# Shaping a minibinder for a Cytophagales late embryogenesis abundant protein

Target, a late embryogenesis abundant protein from Cytophagales, or possibly one domain of it: MIKGRHIVYGAGALATLYGVSYFLKLSRFSQELETVTKASIHKVTLQGIELQVDVTLKNPSGGSVRVKQPFVKMIYNDNTLASSQMQNVDIEVPKFSEVIMEPIKINIGFMTLATKVPALLKEYRDKGQISLLVKTITTINDKLPYTKTDNITLGSGKKA

Starting design, an 84-residue minibinder: SKEEKLEKALAAMRSALKRELKAIKAEIKNGNGHAHVHEEDDDGLEIHFDEDEEDENGSVLSAFSVFDRLMRAGFDAFEKVMNQ

Folding the sequences together gives this model.
């Protein structure tokens, strides 16, 4: 609120004020970007499941934001179960708007579930659901790293 | 050895999953599910779920019910071998 209030005449003071103002603007827009993440089962095979992750990018700020196609990891108890493919594609999110991303597909193998995370099997049998972390990793405006971790649940939602 | 037991458990799991997937395929073929079956061979069976509006009464297979059945069938078989 009080930042940028220092008005000083002179080339050096103006350059400093511009640099601070630019940095605050860049930081503010990245802090205001929000993601809403939903996951659902898209496909089931003998090898495992394919999850569809739907990400909505929300930009409540007054400046347009460019977001690199996010890289998404699924994590259980510090074990990465699966990840999306990295893509070098930019998504423009205009000011005061939302963009729904192309669905992200993530595959989790049954053999991975059985062998690497036996606690996940126990959780599923005990609760009828499993809780996973979804880590979304991207870059804002080609410069600002962005990482968000969300908790999602696979299962009925109606627990014992 | 533990490695041999694990191998046997995984084989049992795969067999149980295959059997349950085929049962689910039959239910989809006989019912009015919104899931789609794609099959290139016995090991290439795929069940695809599109969004639908009618999952509330259980007459239509949902992605969760399929997931639940596969998890129970496969992991019960796995654990049975591991507990021998």
């Amino acid at each position: 609120m009080i930042k940028g209030r220092h008005i000083v005449y002179g080339a050096g003071a103006l350059a400093t004020l511009y640099g601070v103002s630019y940095f605050l603007k860049l930081s503010r827009f990245s802090q205001e970007l929000e993601t809403v993440t939903k996951a659902s089962i898209h496909k089931v095979t003998l090898q495992g499941i394919e999850l569809q992750v739907d990400v909505t990018l929300k930009n409540p700020s007054g400046g347009s934001v460019r977001v690199k196609q996010p890289f998404v990891k699924m994590i259980y108890n510090d074990n990465t179960l699966a990840s999306s493919q990295m893509q070098n594609v930019d998504i423009e999110v205009p000011k005061f708007s939302e963009v729904i991303m192309e669905p992200i597909k993530i595959n989790i193998g049954f053999m991975t579930l059985a062998t690497k995370v036996p606690a996940l099997l126990k959780e599923y049998r005990d609760k009828g659901q499993i809780s996973l972390l979804v880590k979304t990793i991207t870059t804002i405006n080609d410069k600002l790293p962005y990482t968000k971790t969300d908790n999602i649940t696979l299962g009925s939602g109606k627990k014992a | 050895s533990k490695e041999e037991k694990l191998e046997k458990a995984l084989a049992a799991m795969r067999s149980a999953l295959k059997r349950e997937l085929k049962a689910i395929k039959a239910e989809i073929k006989n019912g009015n599910g919104h899931a789609h079956v794609h099959e290139e061979d016995d090991d290439g069976l795929e069940i695809h779920f599109d969004e639908d509006e009618e999952d509330e009464n259980g007459s239509v297979l949902s992605a969760f019910s399929v997931f639940d059945r596969l998890m129970r069938a496969g992991f019960d078989a796995f654990e049975k071998v591991m507990n021998q």

The target's site combines a strand running from Ile41 to Thr45, the adjoining Leu46 loop, a helical face from Phe110 to Arg125, and a loop around Gly155. The binder lays its second strand alongside the target strand and covers the rest with its first and third helices.

All structures and outcomes here are computed by a structural model, and none is verified by experiment. Each trial is compared with the working design, the best one up to that point.

## The first helix

Trial 1. The binder's Glu27 has no steady contact with the target. Would you expect E27A to destabilise the complex?

Prediction: No, stability likely stays the same. Ala27 makes no steady contact either, so removing the charge probably goes unnoticed at the interface. The change is not kept.

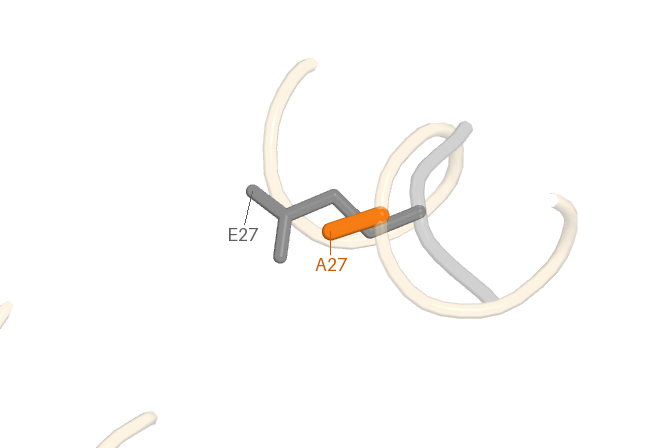
E27A, with no target residue near enough to draw; close-ups show the old side chain in gray, the new one in orange and target residues in blue. Throughout, dashed lines are the polar contacts of just the one model drawn; a bond that most other predictions lack is treated as absent in the text.

Trial 2. The binder's Leu17 rests against the target's Phe110. In your view, is L17N a gain or a loss for binding?

Prediction: Seemingly neither. The polar Asn17 only grazes the target's Leu46 and Phe110, which suggests that the leucine's hydrophobic contact is dispensable. The working design is unchanged.

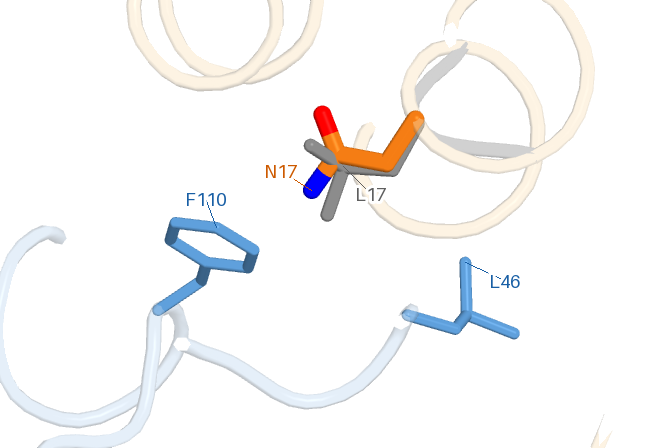
L17N beside the target's Leu46 and Phe110, with the old binder overlaid on the new pose.

## Around the Gly155 loop

Trial 3. Phe64, in the binder's third helix, lies against the target's Gly155 and Ser156. Does F64H bring stronger binding than the working design has?

Prediction: Yes, much stronger binding is expected. His64 still rests on Gly155 and adds a hydrogen bond to its backbone. The binder's Phe67 also gains the target's Leu154 and Gly155, while Ile47 replaces Val66 against the target's Val44. Glycine leaves its backbone accessible, so a ring that can hydrogen-bond probably suits this spot better than a purely hydrophobic one. F64H enters the working design.

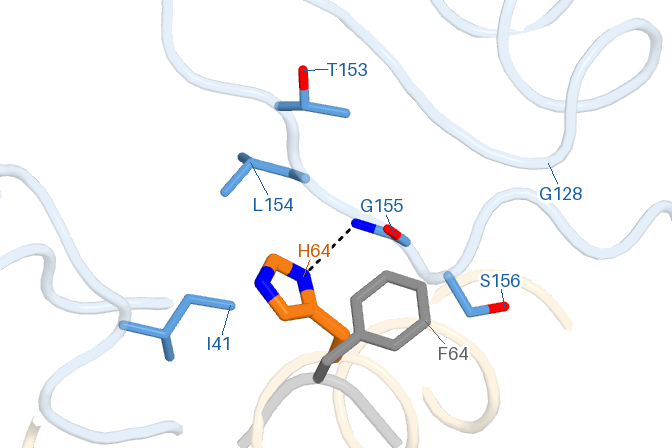
F64H among the target's Ile41, Gly128, Thr153, Leu154, Gly155 and Ser156.

Trial 4. The binder's Leu21 touches the target's Thr45 and Leu46, its His48 touches Lys43, and its His64 bonds to Gly155. Do L21M, H48T and H64F together damage binding?

Prediction: They do; modelled binding suffers badly. Met21 adds the target's Val44, Thr48 shifts to His42, and Phe64 meets Ile41, Leu154 and Gly155 without a hydrogen bond. Given trial 3, losing the histidine at 64 is a likely cause, though the other changes may contribute. None is kept.

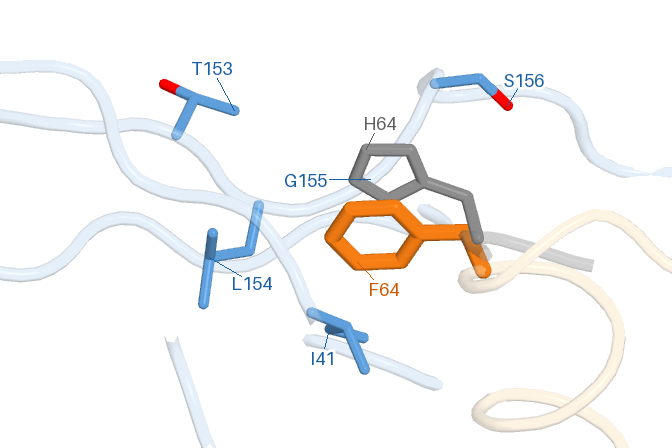
H64F with the target's Ile41, Thr153, Leu154, Gly155 and Ser156.

## The Phe110 patch and its borders

Trial 5. The binder's Glu7 has no steady target contact, Leu17 touches the target's Phe110, and Leu70 touches both Val44 and Phe110. Would you expect E7R, L17N and L70M together to destabilise the complex?

Prediction: No, the complex is likely stabilised. Arg7 stays clear of the target, Asn17 only brushes it, and Met70 lies on Phe110. The binder's Val66 regains the target's Val44 and Phe67 reaches Leu113, while Ile47 and Phe78 lose Val44 and Ala114, respectively. A flexible methionine may help the third helix settle, but no trial isolates it, and L17N was neutral alone. All three changes join the working design.

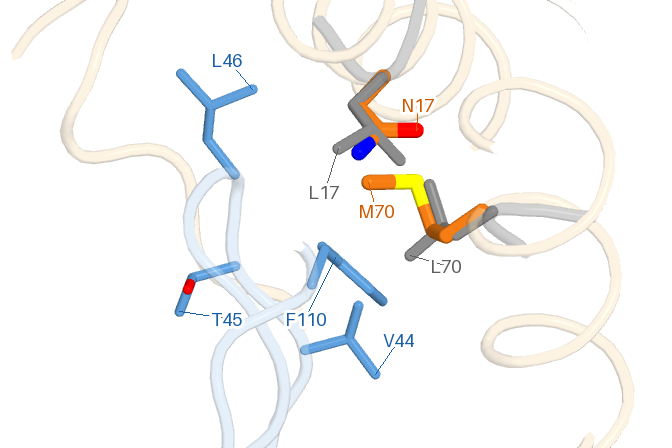
L70M and L17N near the target's Val44, Thr45, Leu46 and Phe110.

Trial 6. Leu6, early in the binder's first helix, just brushes the target's Thr115. Would you call L6E a gain or a loss for binding?

Prediction: Apparently a wash. Glu6 has the same faint contact, and this peripheral position probably leaves a charge free to face water. The change is dropped.

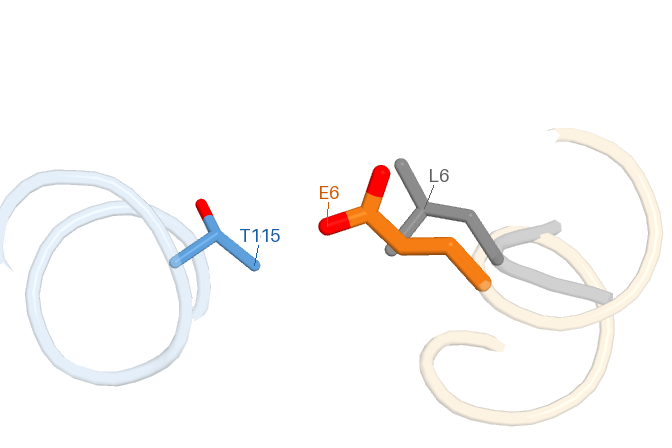
L6E next to the target's Thr115.

Trial 7. Met13, in the same binder helix, sits against the target's Phe110, Met111 and Ala114. Does M13D give stronger binding than the working design?

Prediction: No, binding is expected to weaken. Asp13 retains only a faint touch on Met111. A short, charged side chain probably cannot cover this hydrophobic patch and is costly to shield from water. Met13 stays.

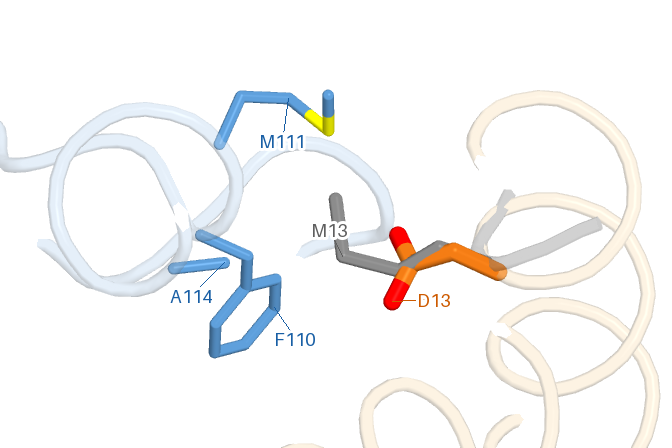
M13D facing the target's Phe110, Met111 and Ala114.

Trial 8. Glu46, on the binder's second strand, lies against the target's Lys43 and Thr45 and forms a salt bridge with Lys43. Does E46F damage binding?

Prediction: It does; computed binding suffers. Phe46 touches the same two residues but cannot form the salt bridge, and the binder's His48 moves from Lys43 to His42. Charge pairing appears more useful here than hydrophobic bulk. Glu46 is retained.

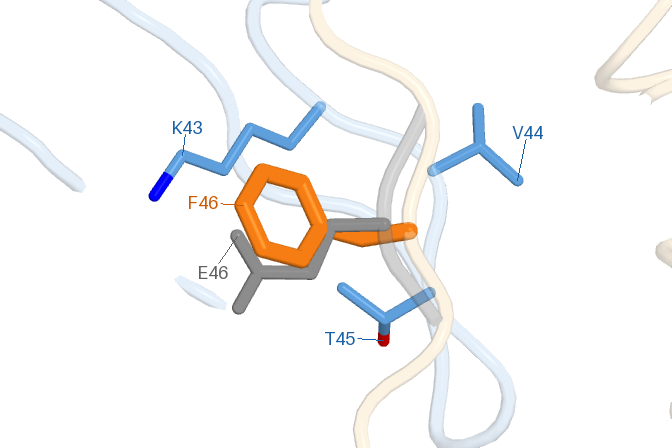
E46F alongside the target's Lys43, Val44 and Thr45.

Trial 9. The binder's Met70 rests on the target's Phe110. Would you expect M70Y to destabilise the complex?

Prediction: Yes, it is likely destabilised by a wide margin. Tyr70 touches the target's Val44, Thr45 and Phe110 and hydrogen-bonds to the backbone of Thr45 and Leu46. However, the binder's Phe67, Phe75 and Phe78 lose Leu113, Ala114 and Thr115, respectively. The rigid ring may lever the third helix out of place, costing more than the new bonds repay. Met70 stays.

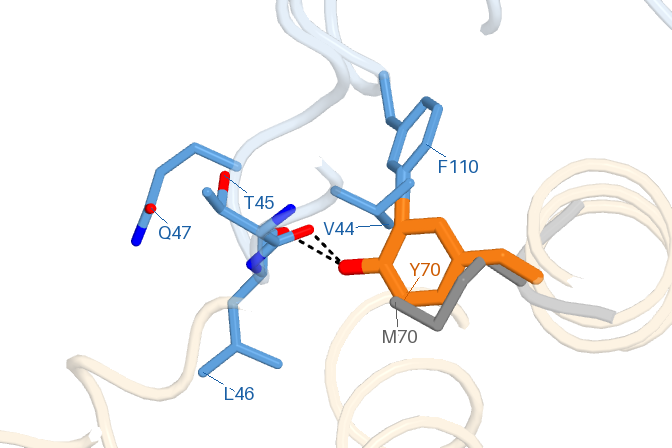
M70Y amid the target's Val44, Thr45, Leu46, Gln47 and Phe110.

## The paired strands and the flanking helices

Trial 10. Asp43, in a binder loop, grazes the target's Gln47. Is D43S a gain or a loss for binding, in your view?

Prediction: It seems to be neither. Ser43 grazes Gln47 too, so the charge probably matters little at this margin. The working design stands.

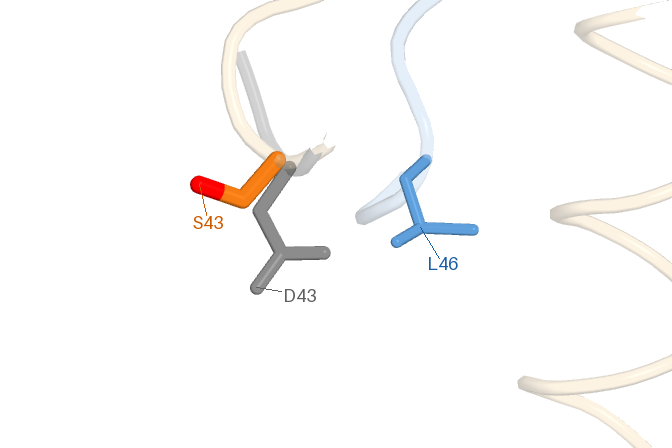
D43S near the target's Leu46.

Trial 11. The binder's Phe49 lies on the target's His42 and Val44, with a backbone hydrogen bond to His42. Its Phe67 touches Ile41, Ile49, Leu113, Leu154 and Gly155, and its Glu79 touches Leu121 and forms a salt bridge with Arg125. Do F49Y, F67W and E79M together strengthen binding?

Prediction: No, modelled binding weakens sharply. Tyr49 keeps His42 but loses Val44, Trp67 trades Gly155 for Phe110, and Met79 has no steady contact. Crowding by the larger rings and loss of the salt bridge are both plausible causes, and this trial cannot separate them. All three are discarded.

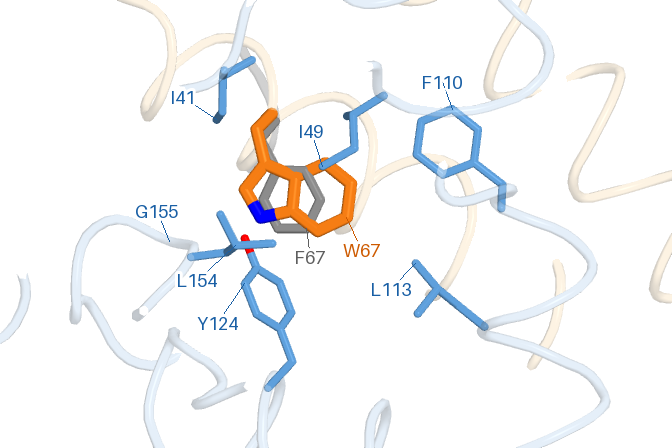
F67W among the target's Ile41, Ile49, Phe110, Leu113, Tyr124, Leu154 and Gly155.

Trial 12. The binder's Arg14 lies along the target's Leu46, its Glu54 has no steady contact, and its Phe75 touches Leu113, Ala114 and Leu121. Do R14Y, E54K and F75L together damage binding?

Prediction: They don't; computed binding holds steady. Tyr14 still covers Leu46, Lys54 stays off the target, and Leu75 touches Ala114, Leu121 and Tyr124. The replacements may simply preserve enough nonpolar contact, though offsetting effects are possible. They are not carried forward.

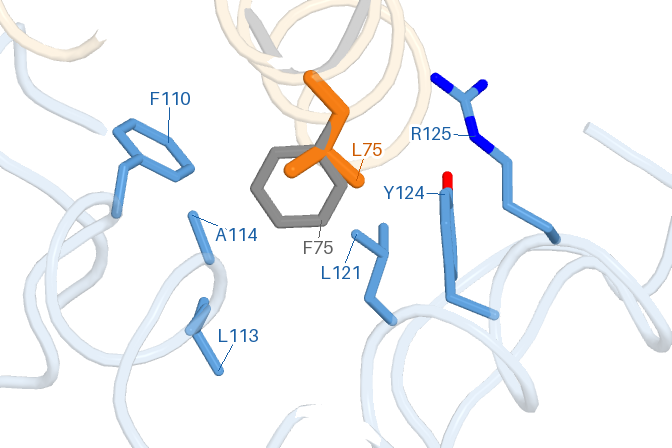
F75L with the target's Phe110, Leu113, Ala114, Leu121, Tyr124 and Arg125.

Trial 13. The binder's Arg14 touches the target's Leu46, its Leu21 touches Thr45 and Leu46, and its Glu46 lies on Thr45 and pairs with Lys43. Would you expect R14K, L21K and E46K together to destabilise the complex?

Prediction: Yes, it is likely destabilised severely. Lys14 has no steady contact, Lys21 keeps only Leu46, and Lys46 scarcely reaches the target's Lys43. The binder's Phe49 also loses its backbone bond to His42. Replacing a salt bridge with like charges may loosen the strand pairing, consistent with trial 8, but any of the lysines could share the blame. None is adopted.

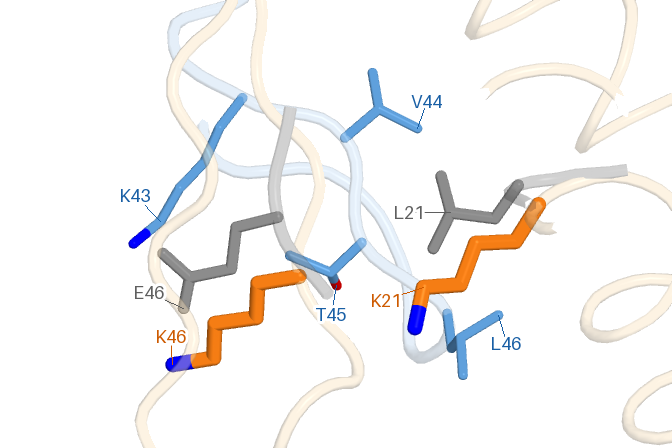
E46K and L21K opposite the target's Lys43, Val44, Thr45 and Leu46.

Trial 14. The binder's Phe49 covers the target's His42 and Val44 and bonds to the His42 backbone. Would you judge F49Q a gain or a loss for binding?

Prediction: Seemingly a loss. Gln49 has no steady target contact, and the binder's Glu40 takes over the Lys43 salt bridge from Glu46. Glutamine could make the same backbone bond, so its disappearance suggests that the phenyl ring helps seat the strand. Phe49 stays.

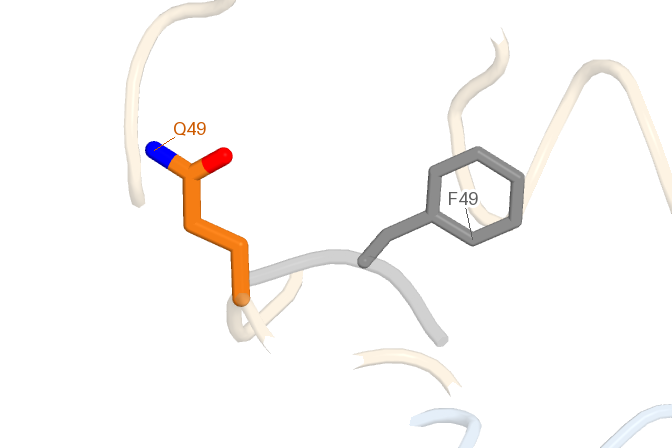
F49Q, with the old binder overlaid on the new pose and no target residue near enough to draw.

Trial 15. The binder's Leu45 grazes the target's Val44, Thr45 and Leu46, its Phe49 holds His42 and Val44, and its Phe78 touches Thr115. Do L45F, F49I and F78W together bring stronger binding?

Prediction: No, much weaker binding is expected. Phe45 only brushes Thr45 and Leu46, and Trp78 stays on Thr115. Ile49 keeps the backbone bond but no longer nestles against His42 or Val44. That loss fits the other variants at 49, although its share is not isolated. The working design is unchanged.

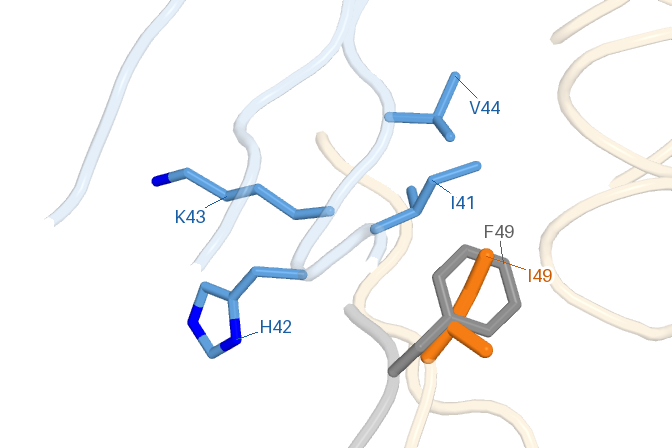
F49I beside the target's Ile41, His42, Lys43 and Val44.

## The whole interface

The best design overall carries F64H from trial 3 and E7R, L17N and L70M from trial 5. It is predicted to bind far better than the starting design, with a confidently modelled interface.

Final sequence: SKEEKLRKALAAMRSANKRELKAIKAEIKNGNGHAHVHEEDDDGLEIHFDEDEEDENGSVLSAHSVFDRMMRAGFDAFEKVMNQ

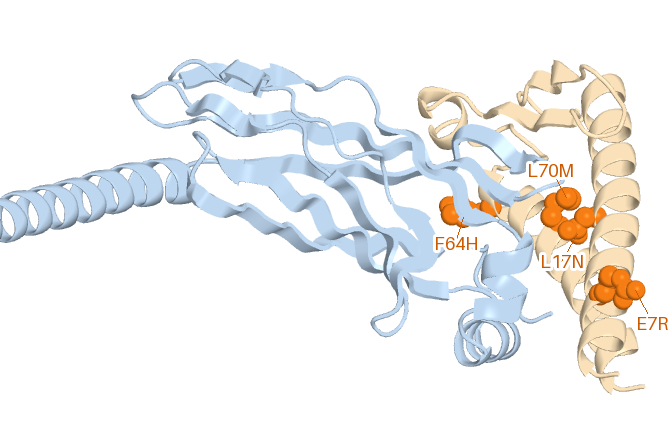
The final complex, with the target in pale blue, the binder in pale orange and the side chains that differ from the start as orange spheres.

The predictions favor a binder strand paired through the backbone with the target's His42 and Val44, with phenylalanine at binder position 49 and glutamate at 46 facing the target's Lys43. At the Gly155 loop, they favor a hydrogen-bonding histidine at binder position 64, the clearest gain from a single change.

Over the target's Phe110 patch, they favor flexible hydrophobic side chains such as the binder's Met13 and Met70. The binder's Leu21 and Phe67 add nonpolar contact, and its Glu79 pairs with the target's Arg125, though these are changed only in combinations. Binder positions 6, 17, 27 and 43 tolerate the substitutions tried, and leucine appears acceptable at 75.

The predictions argue against a short acidic side chain at binder position 13, a bulky ring at 70, a ring without hydrogen bonding at 64, and giving up the acid at 46 or the phenylalanine at 49.